# Fitting a minibinder to EthD

The surface in question is a mostly helical patch, with a small contribution from a strand, where charged, polar and nonpolar side chains mingle. It belongs to the ethyl tert-butyl ether degradation protein EthD from Mycobacteriales.

Target sequence: MSVHLIFCVKRLETISQEKFLDYWHNVHGPLVRERAEVLGILRYEQAHPVPGNPAGPIAQLRGAPDPFDGVASLWFESLEQFQAGGSTPEGRRAAGELLEDEKRFIDLEKSPLWLADDRVVV

Starting binder, 66 residues: MSKLSPEEREEFEEMGGALLKQAYKQAKKRGVKTAEEFREFIEKNNWFIILTDEEVELAFELLRAA

The two are predicted to dock like this:
């Protein structure tokens, strides 16, 4: 069963959204790509907000809280493949380097992260 | 005294380095004070780091000394 790691990101309060999105895609993204094989990452996607927040009125109608600044999605072939990244020195080093970079632009304590099993409905 | 030898530093990095530093930071915020408590914290909260009990206890000693 493939698994989907979901990471809902809040940026550090000291950086603008525009700087966050630029760093995330143009600096952090390549770091993930370079480490994808050793970490068993099959697919990595960044969901960036659509400019102007066109879903804002729908969210307002529902009384929704403010959105995150972005959502990272990573897919692995299985739970075992996800865990395997932590079982080798190379995988642990790669994960540590990504974590250290995330601390430069992400408020980790406000950014929930979990594994999901995707269910296709449409 | 609190400095790691080159061999100790390489071993620490192989065990996880930055991941272990972050886990230790979170563990301390939750009142973890002993190697046994840290091992339990890792086991229950950070399954991405797959280390033996002995390795986790060594990591705790190195983290405390740093």
């Amino acid at each position: 069963m493939s698994v989907h790691l979901i990471f809902c990101v809040k940026r550090l309060e000291t950086i603008s959204q525009e700087k966050f999105l630029d760093y995330w895609h143009n600096v952090h993204g390549p770091l993930v790509r370079e480490r994808a094989e050793v970490l068993g990452i099959l697919r990595y996607e960044q969901a960036h907000p659509v400019p102007g927040n066109p879903a804002g009125p729908i969210a307002q109608l529902r009384g929704a809280p403010d959105p995150f600044d972005g959502v990272a999605s990573l897919w692995f072939e299985s739970l075992e493949q996800f865990q395997a990244g932590g079982s080798t020195p190379e995988g642990r080093r790669a994960a540590g380097e990504l974590l250290e970079d995330e601390k430069r632009f992400i408020d980790l304590e406000k950014s929930p992260l979990w594994l999901a099993d995707d269910r296709v409905v449409v | 005294m609190s400095k790691l030898s080159p061999e100790e530093r390489e071993e620490f990095e192989e065990m996880g380095g930055a991941l272990l530093k972050q886990a230790y930071k979170q563990a301390k915020k939750r009142g973890v004070k002993t190697a046994e408590e840290f091992r339990e914290f890792i086991e229950k909260n950070n399954w991405f780091i797959i280390l033996t009990d002995e390795e986790v206890e060594l990591a705790f000693e190195l983290l405390r000394a740093a």

All structures and effects on binding here are computed predictions, not measurements. Mutations are always in the binder, and each mutant is made from and compared with the running best. At first that is the starting design, which has no reliable placement on EthD.

## Mutant 1

What happens with N46→M + I50→V, both in a loop?

Result: The mutant ranks better and becomes the running best. V50 rests against target Q83 and S87, while its backbone hydrogen-bonds to R92 and the backbone of G86. M46 makes no consistent contact. The compact valine may fit this spot well, but neither mutation is tested alone.

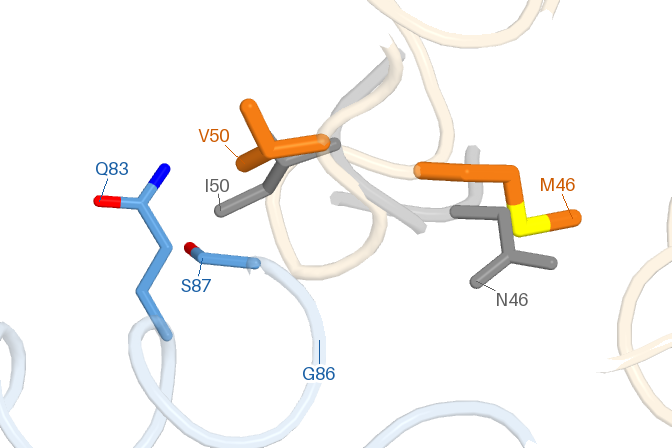
I50→V and N46→M with target Q83, G86 and S87, showing old side chains in gray, new ones in orange and target residues in blue. Only one of the repeated predictions is pictured each time, with dashes for its possible hydrogen bonds; the discussion ignores those that don't recur across predictions.

## Mutant 2

Does shortening an acid in helix 1, E13→D, make a difference?

Result: Predicted affinity decreases. Position 13 loses its faint contact with target R93. Elsewhere, binder K29 gains a salt bridge to target E109, while binder E55 loses one to target R92. That indirect loss may matter more than the aspartate itself.

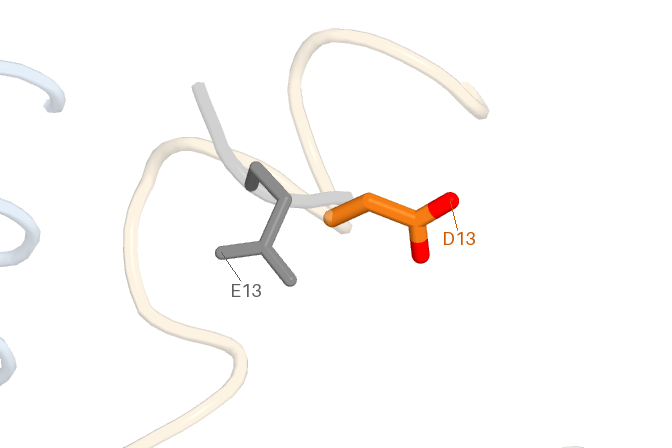
E13→D, with no target residue close enough to draw.

## Mutant 3

How does E13→W + M15→E + A18→E + F48→V fare?

Result: It ranks far worse and cannot be placed reliably. Previously, M15's backbone bonded to target R92, A18 lay against G96 and E100, and binder E13 and F48 made only light contacts. A glutamate at 18 might repel target E100, though any of the four mutations could contribute.

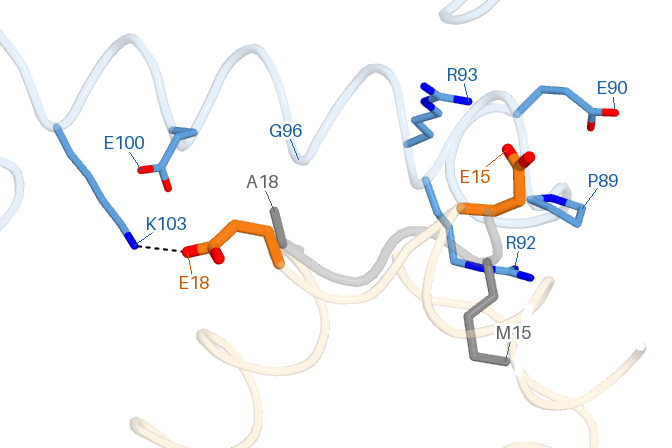
A18→E and M15→E with target P89, E90, R92, R93, G96, E100 and K103.

## Mutant 4

What follows from A18→S + K29→H, both in helix 2?

Result: The pair is predicted to impair binding. Serine meets target G96 and E100 as alanine does, and position 29 has no stable contact before or after. The contacts do not explain the decline.

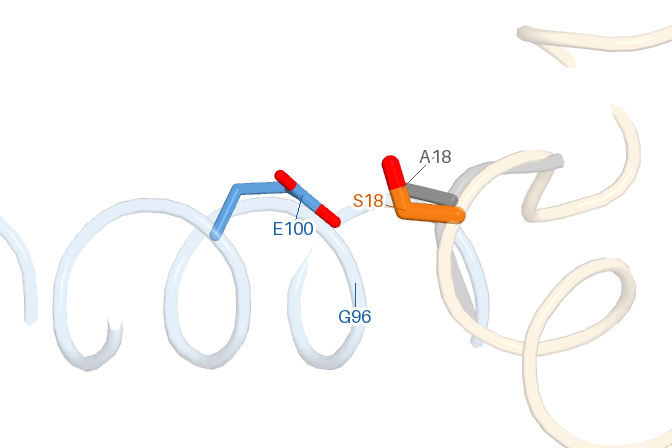
A18→S with target G96 and E100.

## Mutant 5

What do two new leucines, E14→L + V50→L, do?

Result: This mutant ranks worse, and its placement becomes uncertain. E14 in helix 1 only grazed target P89 and R93, whereas V50 supplied packing and backbone hydrogen bonds. Leucine may be too long for the spot beside target Q83 and S87, although its effect there is not isolated.

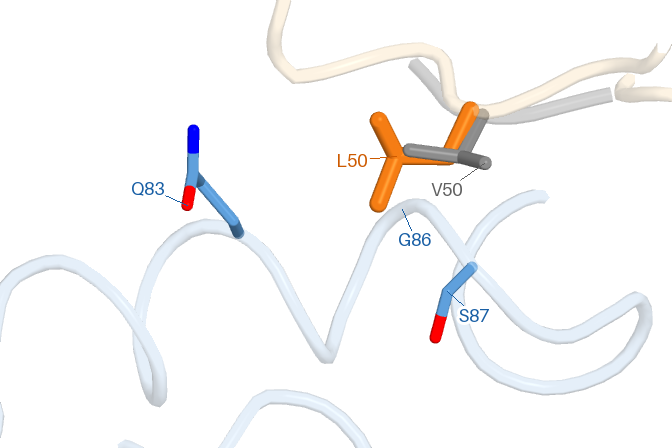
V50→L with target Q83, G86 and S87.

## Mutant 6

How does the binder respond to G16→Y + A18→Y + Q22→W + L51→Q?

Result: Predicted affinity falls sharply, and no dependable complex emerges. Before, Q22 in helix 2 touched target L99 and hydrogen-bonded to K103, and loop residue L51 leaned on target R92. The binder's small G16 and A18 also lay near the target. Three new aromatic side chains may crowd this face.

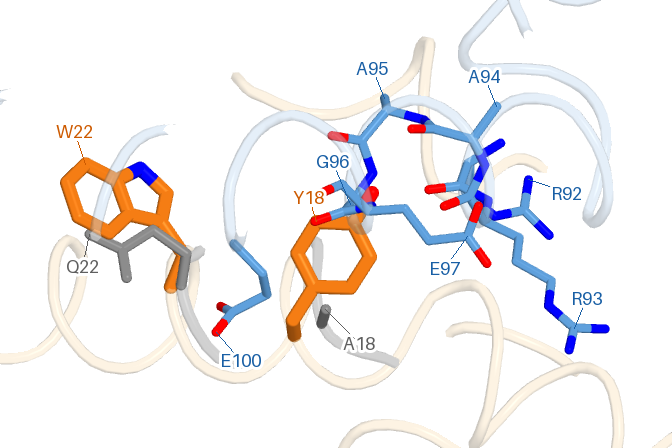
A18→Y and Q22→W laid onto the earlier design's pose, with target R92 through E97 and E100.

## Mutant 7

What about L19→V alone, in helix 2?

Result: The mutation is predicted to be harmful. L19 packed against target R92, and with valine the binder has no clear position. Valine is shorter and less suited to helices, so lost reach or a less stable helix could be responsible.

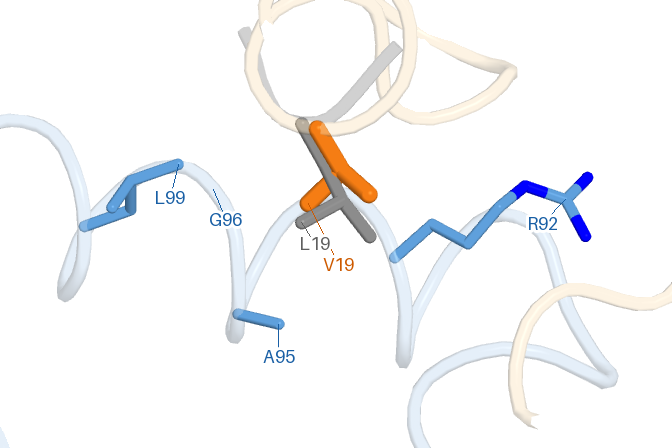
L19→V with target R92, A95, G96 and L99.

## Mutant 8

Does trimming a side chain in helix 4, L63→A, matter?

Result: Predicted affinity increases greatly, and A63 joins the running best. Neither leucine nor alanine makes a lasting contact with EthD, so direct contacts do not explain the gain. A change in how the binder's own helices settle is one possibility.

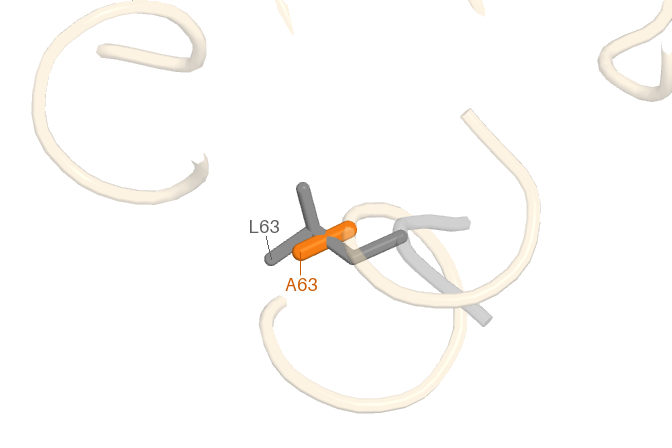
L63→A, with no target residue near enough to show.

## Mutant 9

What is the effect of E55→I, also in helix 4?

Result: It ranks far worse. Isoleucine cannot form the salt bridge that E55 made with target R92. Other contacts vanish too: binder E14 with target R93, binder W47 with L79, and binder F48 with F82. The charge pair may help hold the wider interface in register.

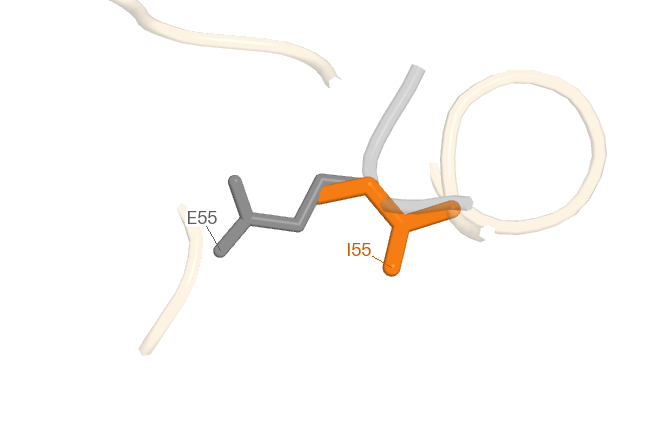
E55→I, with the old binder laid onto the new pose and no target residue close enough to draw.

## Mutant 10

Where does P6→E + E13→D + A18→M + N45→E land?

Result: The set is predicted to improve binding, and all four mutations enter the running best. M18 keeps the contacts with target G96 and E100 and adds E97. D13 brushes target R93 as E13 did, positions 6 and 45 make no stable contact, and binder W47 loses target L79.

Methionine's flexible reach is a plausible contributor, but it is not tested alone. E13→D, unfavorable by itself earlier, is accommodated in this setting.

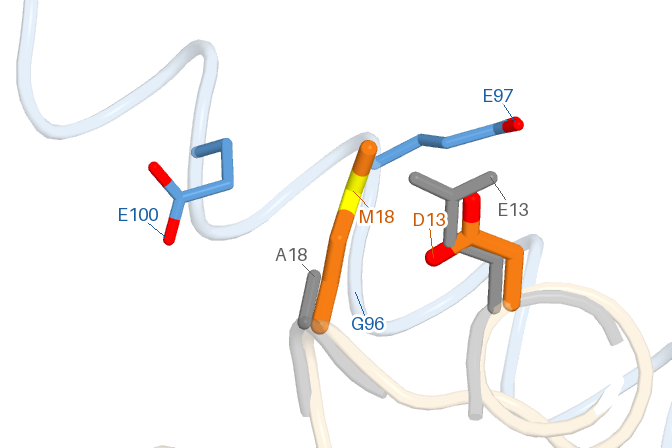
A18→M and E13→D with target G96, E97 and E100.

## Mutant 11

What comes of F48→I, in the loop?

Result: Predicted affinity drops. Isoleucine keeps the contact with target F82 and adds Q83, but neighboring binder W47 loses target L115. The aromatic ring may pair better with F82 or help orient the loop.

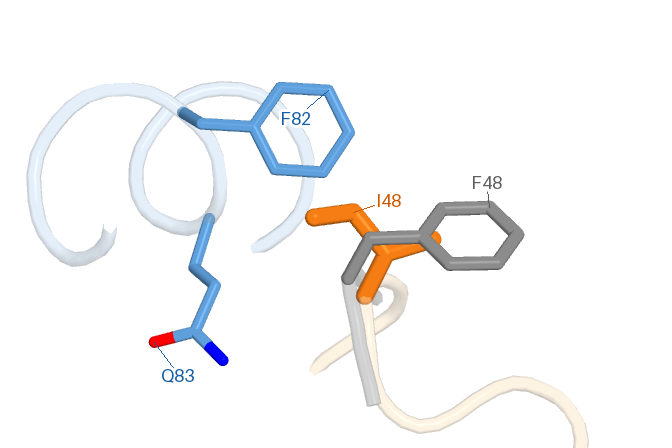
F48→I with target F82 and Q83.

## Mutant 12

How does replacing two acids, E14→I + E55→R, play out?

Result: The mutant ranks far worse, with no trustworthy pose. E14 had bonded to target R93 through its backbone, and E55 had paired with R92. Arginine at 55 would put like charges together, which fits the earlier cost of removing this acid, though E14→I may add to it.

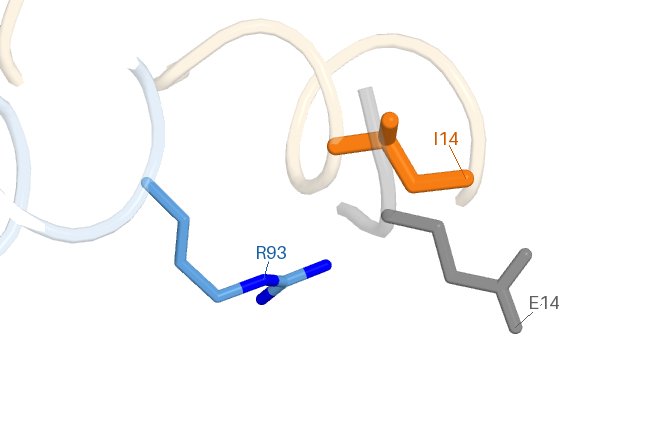
E14→I with target R93.

## Mutant 13

What happens with L19→H + L51→D?

Result: The pair is predicted to impair binding severely, leaving the binder's position unresolved. Both leucines lay against target R92, and L19 also met A95. Arginine has a hydrocarbon stem beneath its charged tip, and polar replacements probably cover that stem poorly.

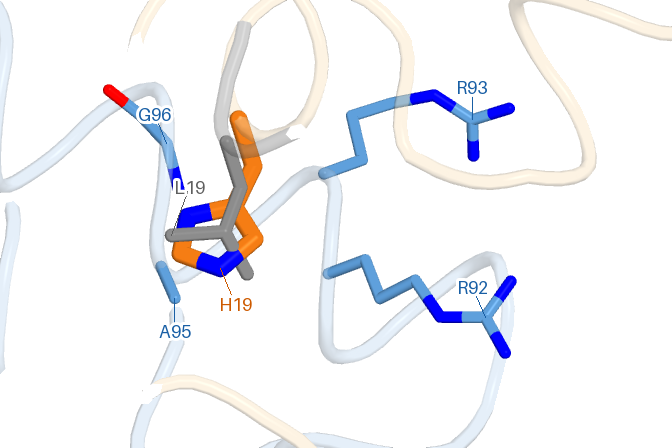
L19→H with target R92, R93, A95 and G96.

## Mutant 14

How does D13→V + M15→Q + L19→I + I49→V compare?

Result: It ranks far worse and lacks a convincing placement. Binder D13 and I49 had only glancing contacts, while M15's backbone bonded to target R92 and L19 packed against R92 and A95. Like the valine tried at 19, isoleucine branches near the backbone and may fit poorly, but the cause cannot be singled out.

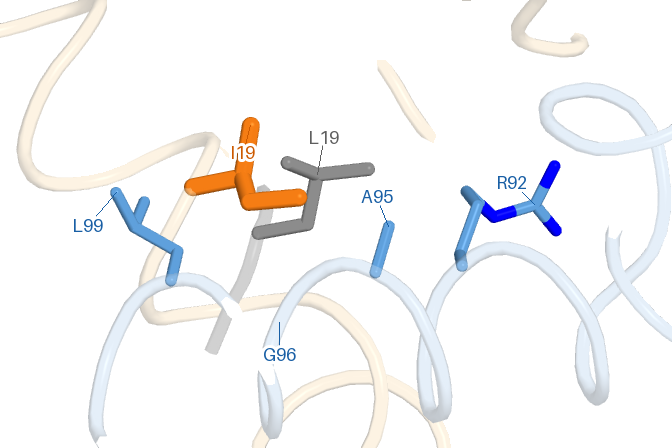
L19→I with target R92, A95, G96 and L99.

## Mutant 15

What does V50→S do to the loop's interface?

Result: Predicted affinity decreases steeply. Serine keeps the contact with target S87 and the backbone bond to R92, and adds a backbone bond to G86, but loses the packing against Q83. This suggests that backbone bonds cannot replace valine's nonpolar bulk.

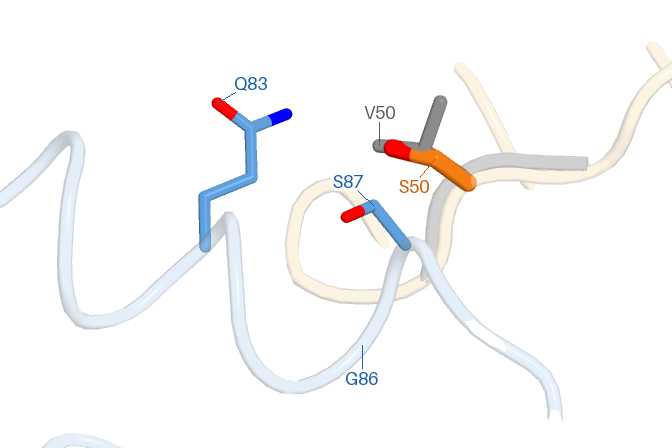
V50→S with target Q83, G86 and S87.

## Mutant 16

And what of the combination D13→Q + V50→S?

Result: It is predicted to be very harmful. S50 again misses target Q83, and Q13 merely skims target R93, as D13 did. Binder L20 gains a contact with target R92, which apparently does not compensate.

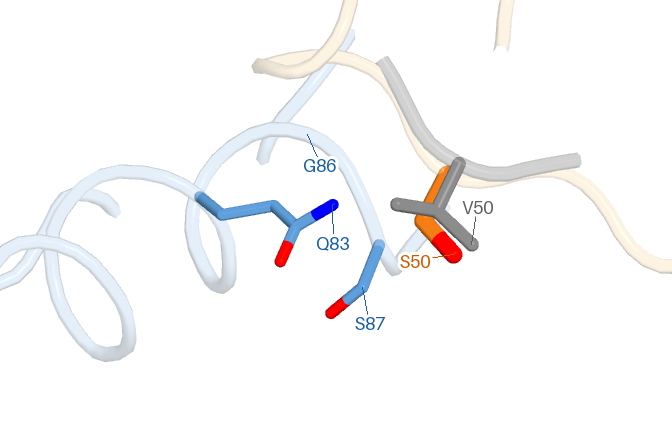
V50→S in the double mutant, with target Q83, G86 and S87.

## The final design

Mutant 10 is the overall best, ranking far better than the start and having a confidently predicted interface. It carries P6→E + E13→D + A18→M + N45→E + N46→M + I50→V + L63→A.

Final sequence: MSKLSEEEREEFDEMGGMLLKQAYKQAKKRGVKTAEEFREFIEKEMWFIVLTDEEVELAFELARAA

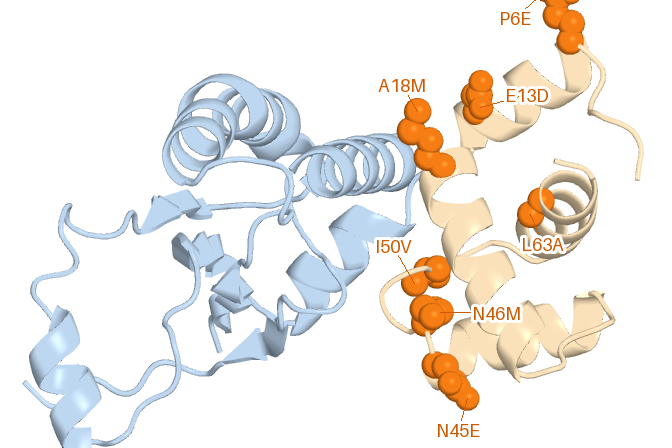
The final complex, with the target pale blue, the binder pale orange and side chains that differ from the start as orange spheres.

## What EthD wants from a binder

The predictions favor surrounding target R92. Binder leucines at 19 and 51 pack against it, glutamate at 55 pairs with its charge, and the backbones of 15 and 50 hydrogen-bond to it. The backbone of binder E14 holds neighboring target R93.

In the binder's loop, they favor a compact, nonpolar valine at 50 against target Q83 and S87, and phenylalanine at 48 against F82. Binder W47, never varied, covers target F82, Q83 and L115. In helix 2, the best design lays a flexible methionine at 18 across target G96, E97 and E100, while glutamine at 22 meets L99 and K103. Without any steady target contact, alanine is strongly favored over leucine at 63.

Single mutations argue against valine at 19, isoleucine at 48, serine at 50 and losing the acid at 55. Less certainly, because they come in combinations, the predictions also disfavor polar residues at 19 and 51, an acid at 18, and bulky aromatics at 16, 18 and 22.